The target was the chain-length determining protein from Campylobacter.

Target sequence: MQDKNVVKQKIEAILKARGEFFTELDRQVPKKNGTDVFDFDAVKKADLKEIYARFYAYDYSLRKLLPDVYDAFDVNFNV

Starting minibinder sequence: SERRLLLMLLVFERDGHVLRIEVFFVRDEDEPELSPKPYVVSIDGVEEKVANLQEVFEVALEGFEEFVRKHGVDLSVSDFINKFLSQLR

Structure prediction before any mutation:
Amino acid sequence: MQDKNVVKQKIEAILKARGEFFTELDRQVPKKNGTDVFDFDAVKKADLKEIYARFYAYDYSLRKLLPDVYDAFDVNFNV
Amino acid sequence: SERRLLLMLLVFERDGHVLRIEVFFVRDEDEPELSPKPYVVSIDGVEEKVANLQEVFEVALEGFEEFVRKHGVDLSVSDFINKFLSQLR
């Protein structure tokens, strides 16, 4: 049984990893015509190692923390 | 029994053809530890279990490319990547 503060910390860690991934993408990849759509064809040079590291960290946060977050809400999924 | 959380829904529609890709994060209630393949990718209902988001991307992209090839629709890999990322944001 998890303390409410521990569950909150897990959610915040997932959101932080998400934010860092998209911050890195936003930093390295241009957007199309003032939209939020990434223009991958406009990328001349990118730090693919850093982008991948942030993607991996986000994925890891989901795999590691999401089961506990899911269980903690005691949502009735029996359908 | 297996519990599922819908993480991503990618819908592509072009020229009357529709592709629906669903990604679930799954937890087997009978297993006390993290599943080795906690993601399920469903391509128009045909499912595959995978270990991480990189494999989710690869399976989903294969389904997308098959759809584009099969129907000759004007959709690009860039269209796929943007949709995929939008579902993670």
């Amino acid at each position: 049984m998890q303390d409410k503060n521990v569950v909150k910390q897990k959610i915040e860690a997932i959101l932080k990893a998400r934010g860092e991934f998209f911050t890195e993408l936003d930093r390295q990849v241009p957007k199309k015509n003032g939209t939020d759509v990434f223009d991958f064809d406009a990328v001349k040079k990118a730090d693919l190692k850093e982008i991948y590291a942030r993607f991996y960290a986000y994925d890891y946060s989901l795999r590691k923390l999401l089961p506990d977050v899911y269980d903690a809400f005691d949502v009735n999924f029996n359908v | 029994s297996e519990r599922r959380l819908l993480l991503m829904l990618l819908v592509f529609e072009r020229d009357g053809h529709v592709l629906r890709i669903e990604v679930f994060f799954v937890r087997d209630e009978d297993e006390p530890e993290l599943s080795p393949k906690p993601y399920v990718v469903s391509i128009d209902g045909v499912e595959e279990k995978v270990a991480n988001l990189q494999e989710v991307f690869e399976v989903a992209l294969e389904g997308f490319e098959e759809f584009v090839r099969k129907h000759g629709v004007d959709l690009s890999v860039s269209d796929f990547i943007n949709k995929f990322l939008s579902q993670l944001r």

All structures and binding effects described here were computed, and none was measured in an experiment.

Introducing Y39E+L85I in the first trial was predicted to lower binding sharply, so the starting design remained the template, the best design so far. The binder's Y39, on strand 3, had hydrogen-bonded to target D59 and rested against R63, while its L85, on helix 2, sat among target F21, F22, L25 and F38. The variant could not be placed reliably. Glutamate may have been repelled by D59, or isoleucine, which branches nearer the backbone, may have fitted the hydrophobic cluster poorly.

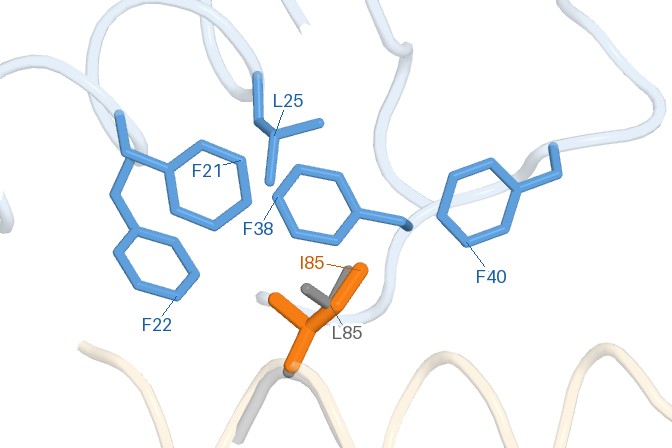
L85I overlaid on the template's pose near target F21, F22, L25 and F38, with the old side chain gray, the new one orange and target residues blue. The close-ups each come from a single predicted structure, whose polar contacts are dashed; the discussion ignores those that don't recur across predictions.

Once F25L+R89Y was adopted, the binder was predicted to bind far more loosely, with no dependable pose. Its F25, on strand 2, had covered target L62, R63, L66 and P67, and its terminal R89 had touched target F22 and formed a salt bridge with D26. Leucine offers less surface than phenylalanine, and tyrosine cannot supply arginine's charge, so either loss could have mattered.

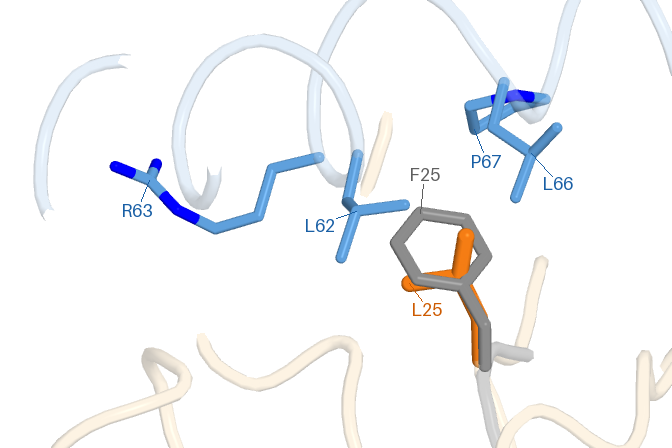
F25L beside target L62, R63, L66 and P67.

When F25L+L53A was applied to the template, predicted binding fell steeply and the arrangement of the complex became uncertain. The binder's L53, on helix 1, had leaned on target F55 and D59, with a backbone hydrogen bond to D59. Alanine could in principle keep that bond, but little of the side-chain packing. Both substitutions removed hydrophobic bulk, and neither was tested alone.

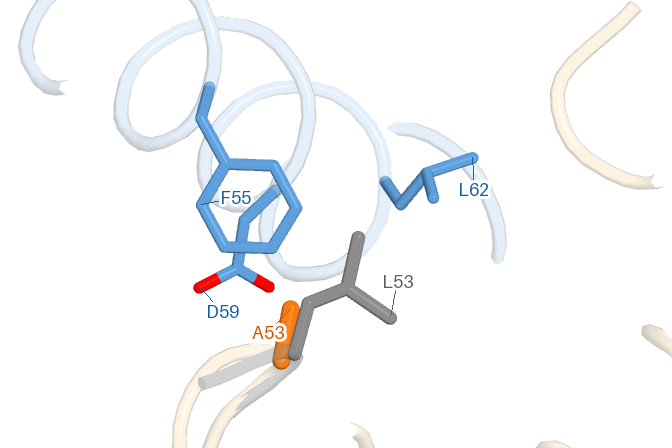
L53A overlaid on the template's pose, near target F55, D59 and L62.

Introducing L7R+L34K was predicted to weaken binding greatly, and no trustworthy complex emerged. The binder's loop residue L34 had lain against target R63, where lysine would bring like charges together. Its L7, on strand 1, had no consistent target contact, so any harm from arginine there may have come through the binder's own fold.

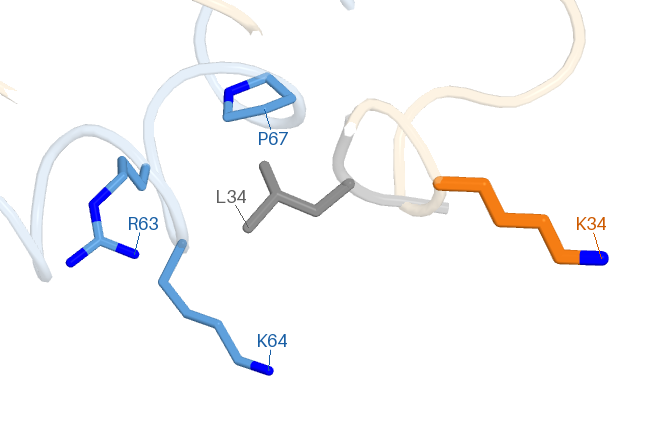
L34K superimposed on the template's pose, near target R63, K64 and P67.

With R4K+R27K adopted, the binder was predicted to bind more loosely. On strand 1, its R4 had only grazed target Y70, and K4 brushed F77 and N78 instead. On strand 2, K27 preserved the salt bridge to target D71 and the contact with P67, but no longer packed against D71 as R27 had. Arginine's broad, flat tip may have contributed something beyond its charge, although position 4 could also have been responsible.

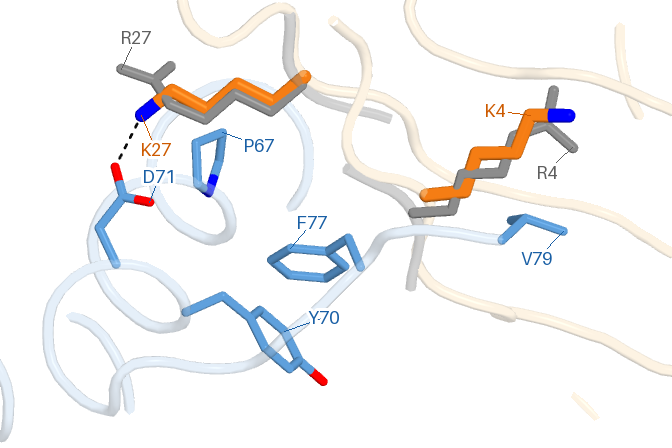
R27K and R4K with target P67, Y70, D71, F77 and V79.

When L5F+L85Y was applied, predicted binding dropped a long way and the binder found no convincing position. Its L5, on strand 1, had touched target L66 and Y70. Both substitutions replaced leucine with a larger, stiffer ring. At position 85, tyrosine may have crowded the target's aromatic cluster or buried its hydroxyl without a partner.

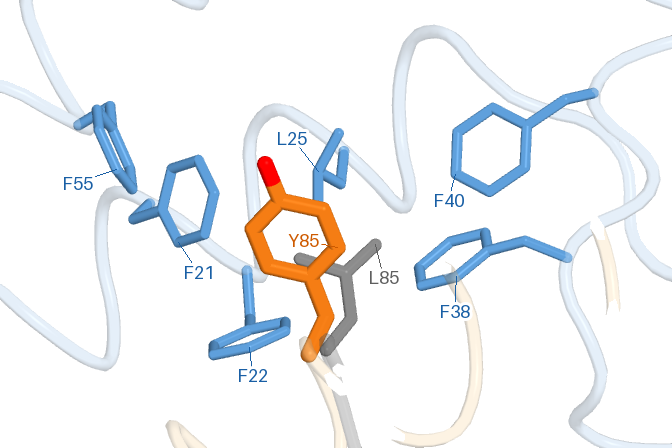
L85Y among target F21, F22, L25, F38, F40 and F55.

Introducing R3F+R27K was predicted to lower binding. The binder's F3, on strand 1, kept the contact that R3 had made with target Y70 but gave up the salt bridge to D71. K27 still paired with D71 and lay against P67 and Y70. Elsewhere, binder F25 lost target L62, and binder P38 lost R63. The missing charge and thinner packing could explain the decline, though R27K had now appeared in both weaker variants that retained a clear pose.

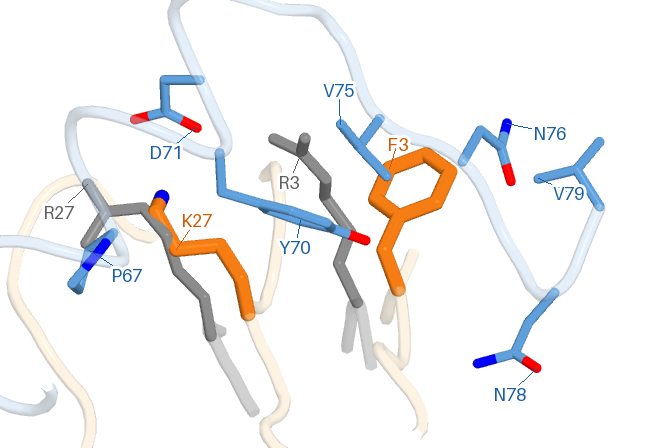
R3F and R27K near target P67, Y70 and D71.

Once F25Q+R27V was adopted, the binder was expected to hold the target much more loosely, and its placement was unresolved. Glutamine put a polar amide where the binder's ring had met a largely hydrophobic patch, and valine removed the charge facing target D71. Neighboring positions on strand 2 thus probably lost their chemical match together.

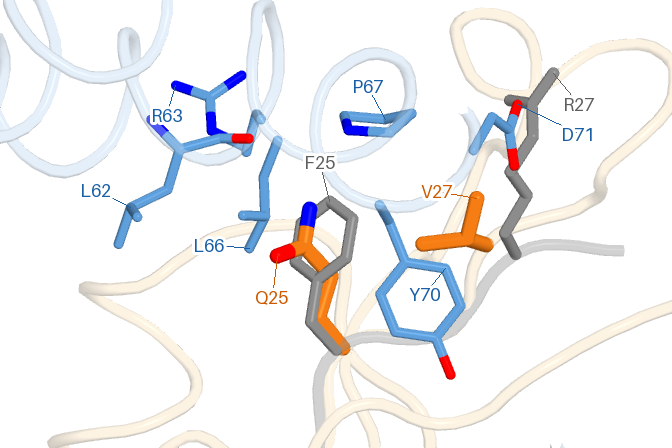
F25Q and R27V laid onto the template's pose, near target L62, R63, L66, P67 and D71.

When K49P+Q54F was applied, predicted binding went up, and this variant became the template. The binder's Q54, on helix 1, had hydrogen-bonded to target Y52, whereas F54 nestled against Y52, F55 and Y56. Binder L88 also gained contact with F55. A ring plausibly suited this aromatic surface better than an amide did. Position 49, on strand 4, made no lasting target contact before or after, but proline might have helped by stiffening the binder, so the gain could not be assigned to F54 alone.

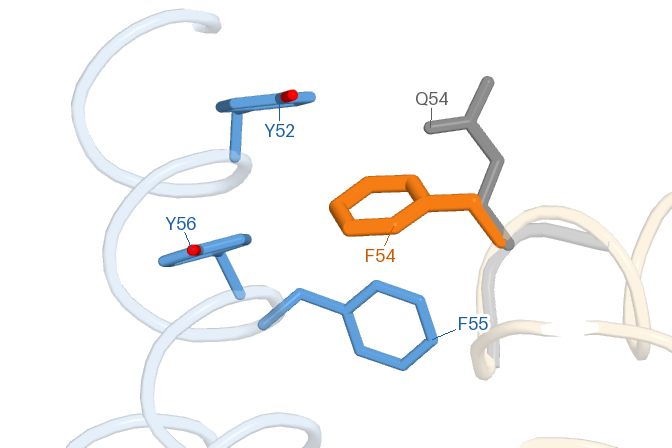
Q54F beside target Y52, F55 and Y56.

Introducing R3V+L53N into the new template was predicted to reduce binding severely, leaving no credible pose. Valine at binder position 3 could not form a salt bridge with target D71. Asparagine at position 53 was close to leucine in size but polar, and so was probably a poor partner for the ring of target F55.

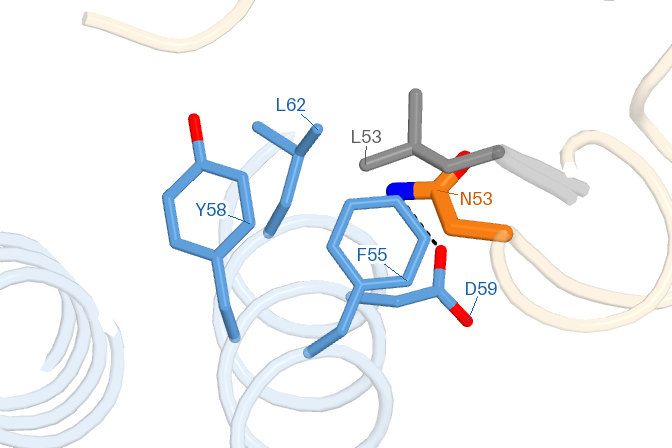
L53N near target F55, Y58, D59 and L62.

With A51I+L53I adopted, the binder was predicted to bind far more loosely. Its loop position 51 only skimmed target R63 with either side chain, and I53 kept the packing against F55 and D59 and the backbone hydrogen bond. Farther away, binder R3 lost its salt bridge to D71 while gaining contact with F77, and binder F25 lost target L62. The isoleucines may have shifted how the binder sat, but the local contacts did not explain so large a decline.

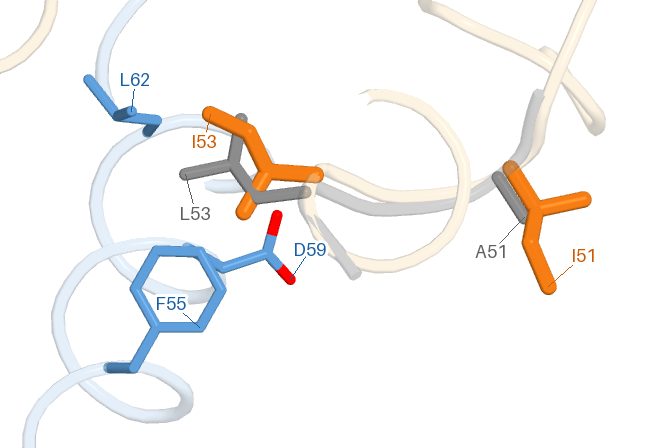
L53I and A51I with target F55, D59 and L62.

When P38Y+F57Y was applied, predicted binding rose, and both substitutions were carried into the template. The binder's Y38, on strand 3, lay against target R63 as proline had, but an aromatic face can interact favorably with arginine's positive charge. Position 57, on helix 1, had no persistent target contact with either residue. Binder R3 gained packing against D74 and R27 against Y70, while L88 lost F55. The new ring beside R63 was a plausible source of the gain, though an indirect effect of Y57 remained possible.

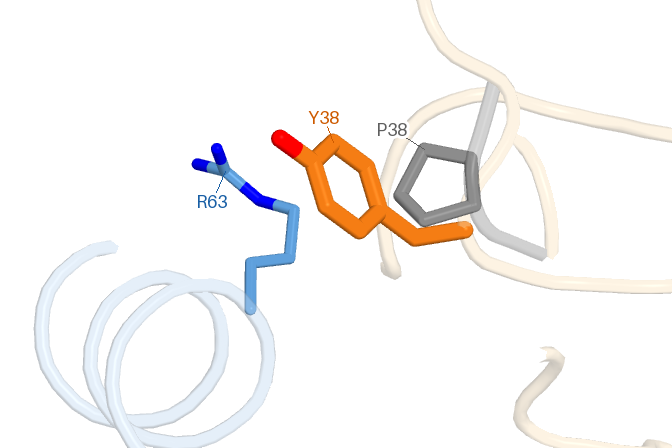
P38Y beside target R63.

Introducing L5F+N82M was predicted to lower binding substantially. The binder's F5 reached target Y70, whereas L5 in this template had only brushed L66. On helix 2, N82 had touched target V37 and F38 and hydrogen-bonded to the F38 backbone; M82 packed against F38 and F40 but lacked that bond. Binder L85 also lost F38, and R3 its packing against D74, although R89 was relieved of the nearby like charge of target K31. The asparagine may have anchored the target's loop in a way that hydrophobic contact could not replace.

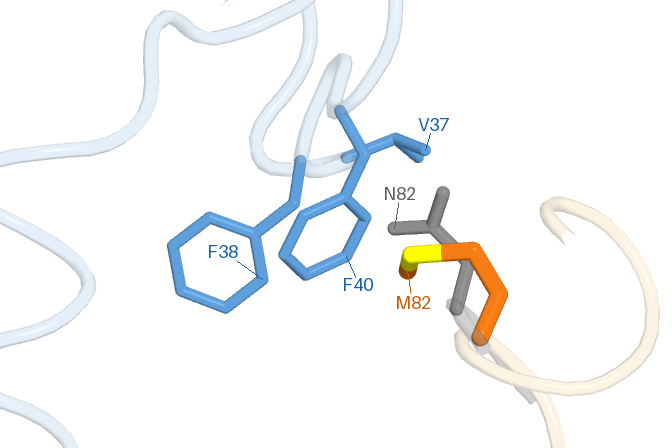
N82M near target V37, F38 and F40.

Once Y39N+F54I was adopted, the binder was predicted to bind much more loosely, without a well-defined pose. Asparagine can form hydrogen bonds, but at binder position 39 it was probably too short to both reach target D59 and cover R63. Isoleucine kept position 54 hydrophobic while giving up the flat ring that had met target Y52, F55 and Y56.

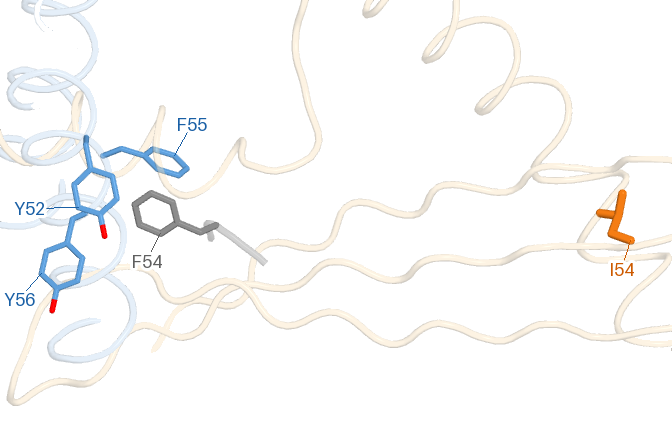
F54I overlaid on the template's pose, near target Y52, F55 and Y56.

When Y38D+L85R was applied, predicted binding plunged and no reliable placement was found. Aspartate at binder position 38 offered target R63 an opposite charge but removed the ring. Arginine at position 85 brought a charge into the target's hydrophobic cluster, which would probably be costly. Isoleucine, tyrosine and arginine had now each replaced L85 in much weaker variants, always alongside another substitution.

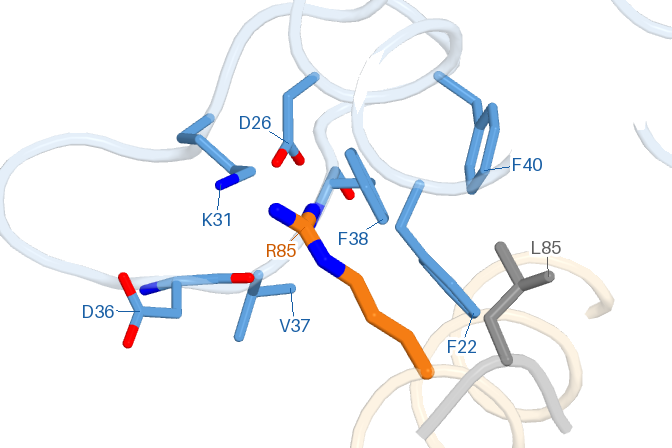
L85R superimposed on the template's pose, near target F22, D26, K31, F38 and F40.

Introducing Y38P+F54E was predicted to weaken binding considerably. The binder's restored P38 still touched target R63, and E54 hydrogen-bonded to Y52, much as the original glutamine had, but lost the packing against Y52, F55 and Y56. Removing both acquired rings together supported the idea that aromatic contact had helped, without showing which ring mattered more.

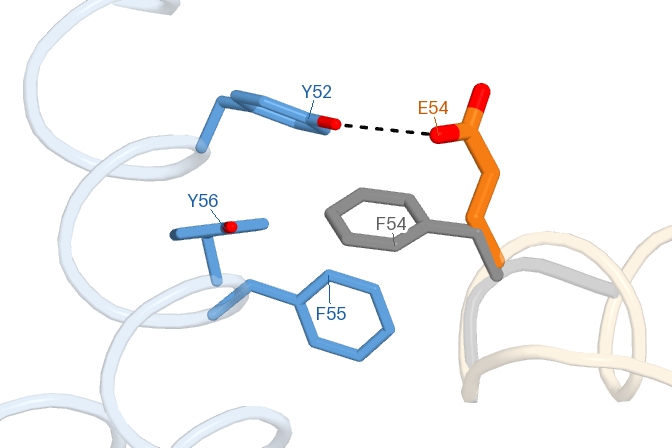
F54E beside target Y52, F55 and Y56.

With L5F+Y39L adopted, the binder was expected to bind far more loosely, and its position on the target was uncertain. Leucine at binder position 39 had no hydroxyl for target D59 and no ring for R63. However, every variant containing L5F had fared much worse, so the larger side chain on strand 1 was also a candidate.

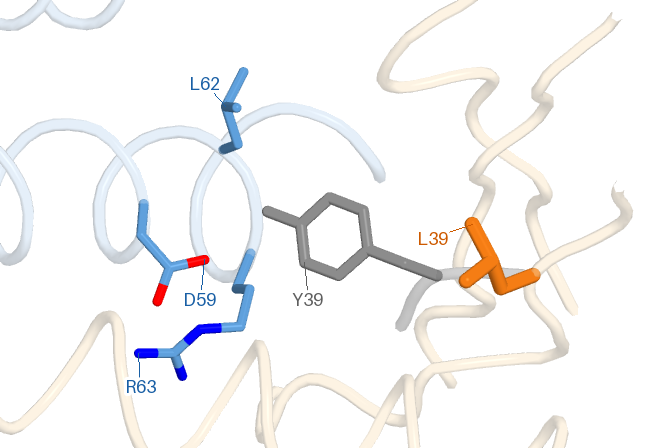
Y39L laid onto the template's pose, near target D59, L62 and R63.

When F54E+E65R was applied, predicted binding fell sharply and the complex could not be modelled with confidence. Glutamate again put a charge where binder F54 had met the target's aromatic rings, this time with binder Y38 retained. The binder's E65, on helix 1, had no regular target contact, though reversing its charge might have disturbed the binder itself.

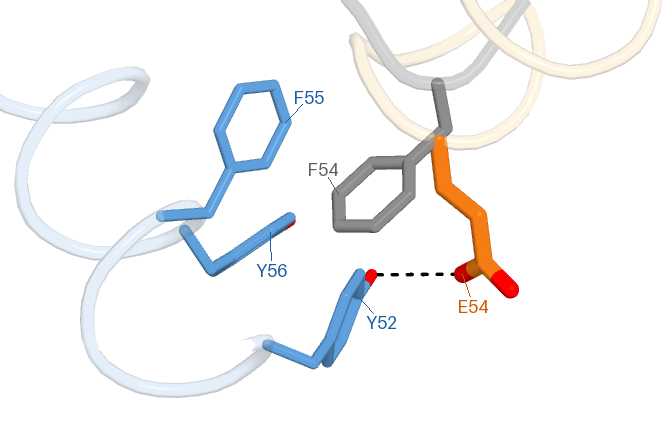
F54E near target Y52, F55 and Y56.

Introducing Y38D+L88Y was predicted to lower binding greatly. The binder's D38 exchanged packing against target R63 for a salt bridge. On helix 2, Y88 kept the contacts of L88 with target F22 and Y58 and added R18, but lost the backbone hydrogen bond to Y58. Binder L53 gained Y58 and L62, and R89 gained target F38. These additions brought no net benefit, perhaps because the lost ring or hydrogen bond was worth more.

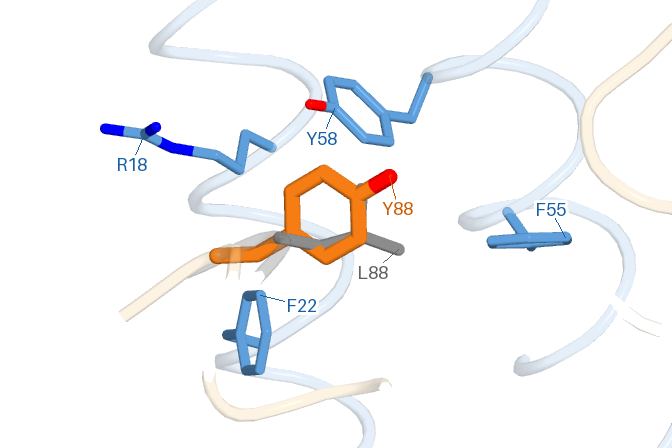
L88Y among target R18, F22, F55 and Y58.

The best design overall carried P38Y+K49P+Q54F+F57Y. It was predicted to bind far better than the starting design, and its interface was modelled with confidence.

Final sequence: SERRLLLMLLVFERDGHVLRIEVFFVRDEDEPELSPKYYVVSIDGVEEPVANLFEVYEVALEGFEEFVRKHGVDLSVSDFINKFLSQLR

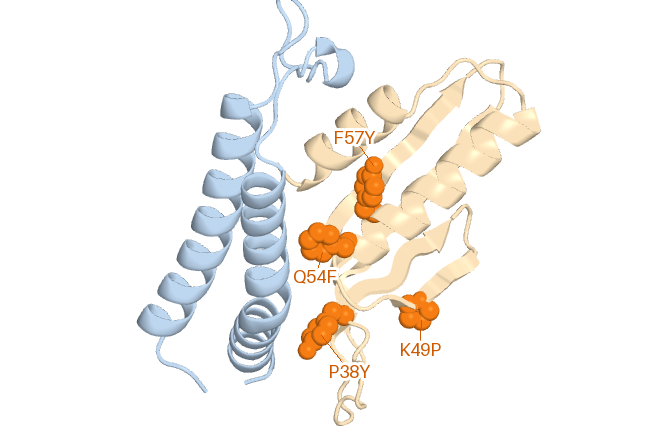
The whole final complex, with the target pale blue, the binder pale orange and side chains that differ from the start as orange spheres.

Because substitutions always came in pairs, the preferences at individual positions remained inferences. The predictions favored aromatic binder residues at three sites: F54 against target Y52, F55 and Y56; F25 across L62, R63, L66 and P67; and Y38 and Y39 beside R63, with Y39 also hydrogen-bonding to D59. They favored leucine at binder position 53 against target F55, at 85 among F21, F22, L25 and F38, and at 88 against F22 and Y58. The binder's unchanged I81 added hydrophobic contact with target F40.

Around this core, the favored design kept binder N82 bonded to the backbone of target F38, and arginines facing the target's aspartates: R3 with D74, R27 with D71 and R89 with D26. The predictions argued against polar or charged side chains on the hydrophobic patches, against exchanging interface leucines for rings or isoleucine, and against giving up the binder's aromatic contacts or hydrogen bonds, even for a new salt bridge or extra packing.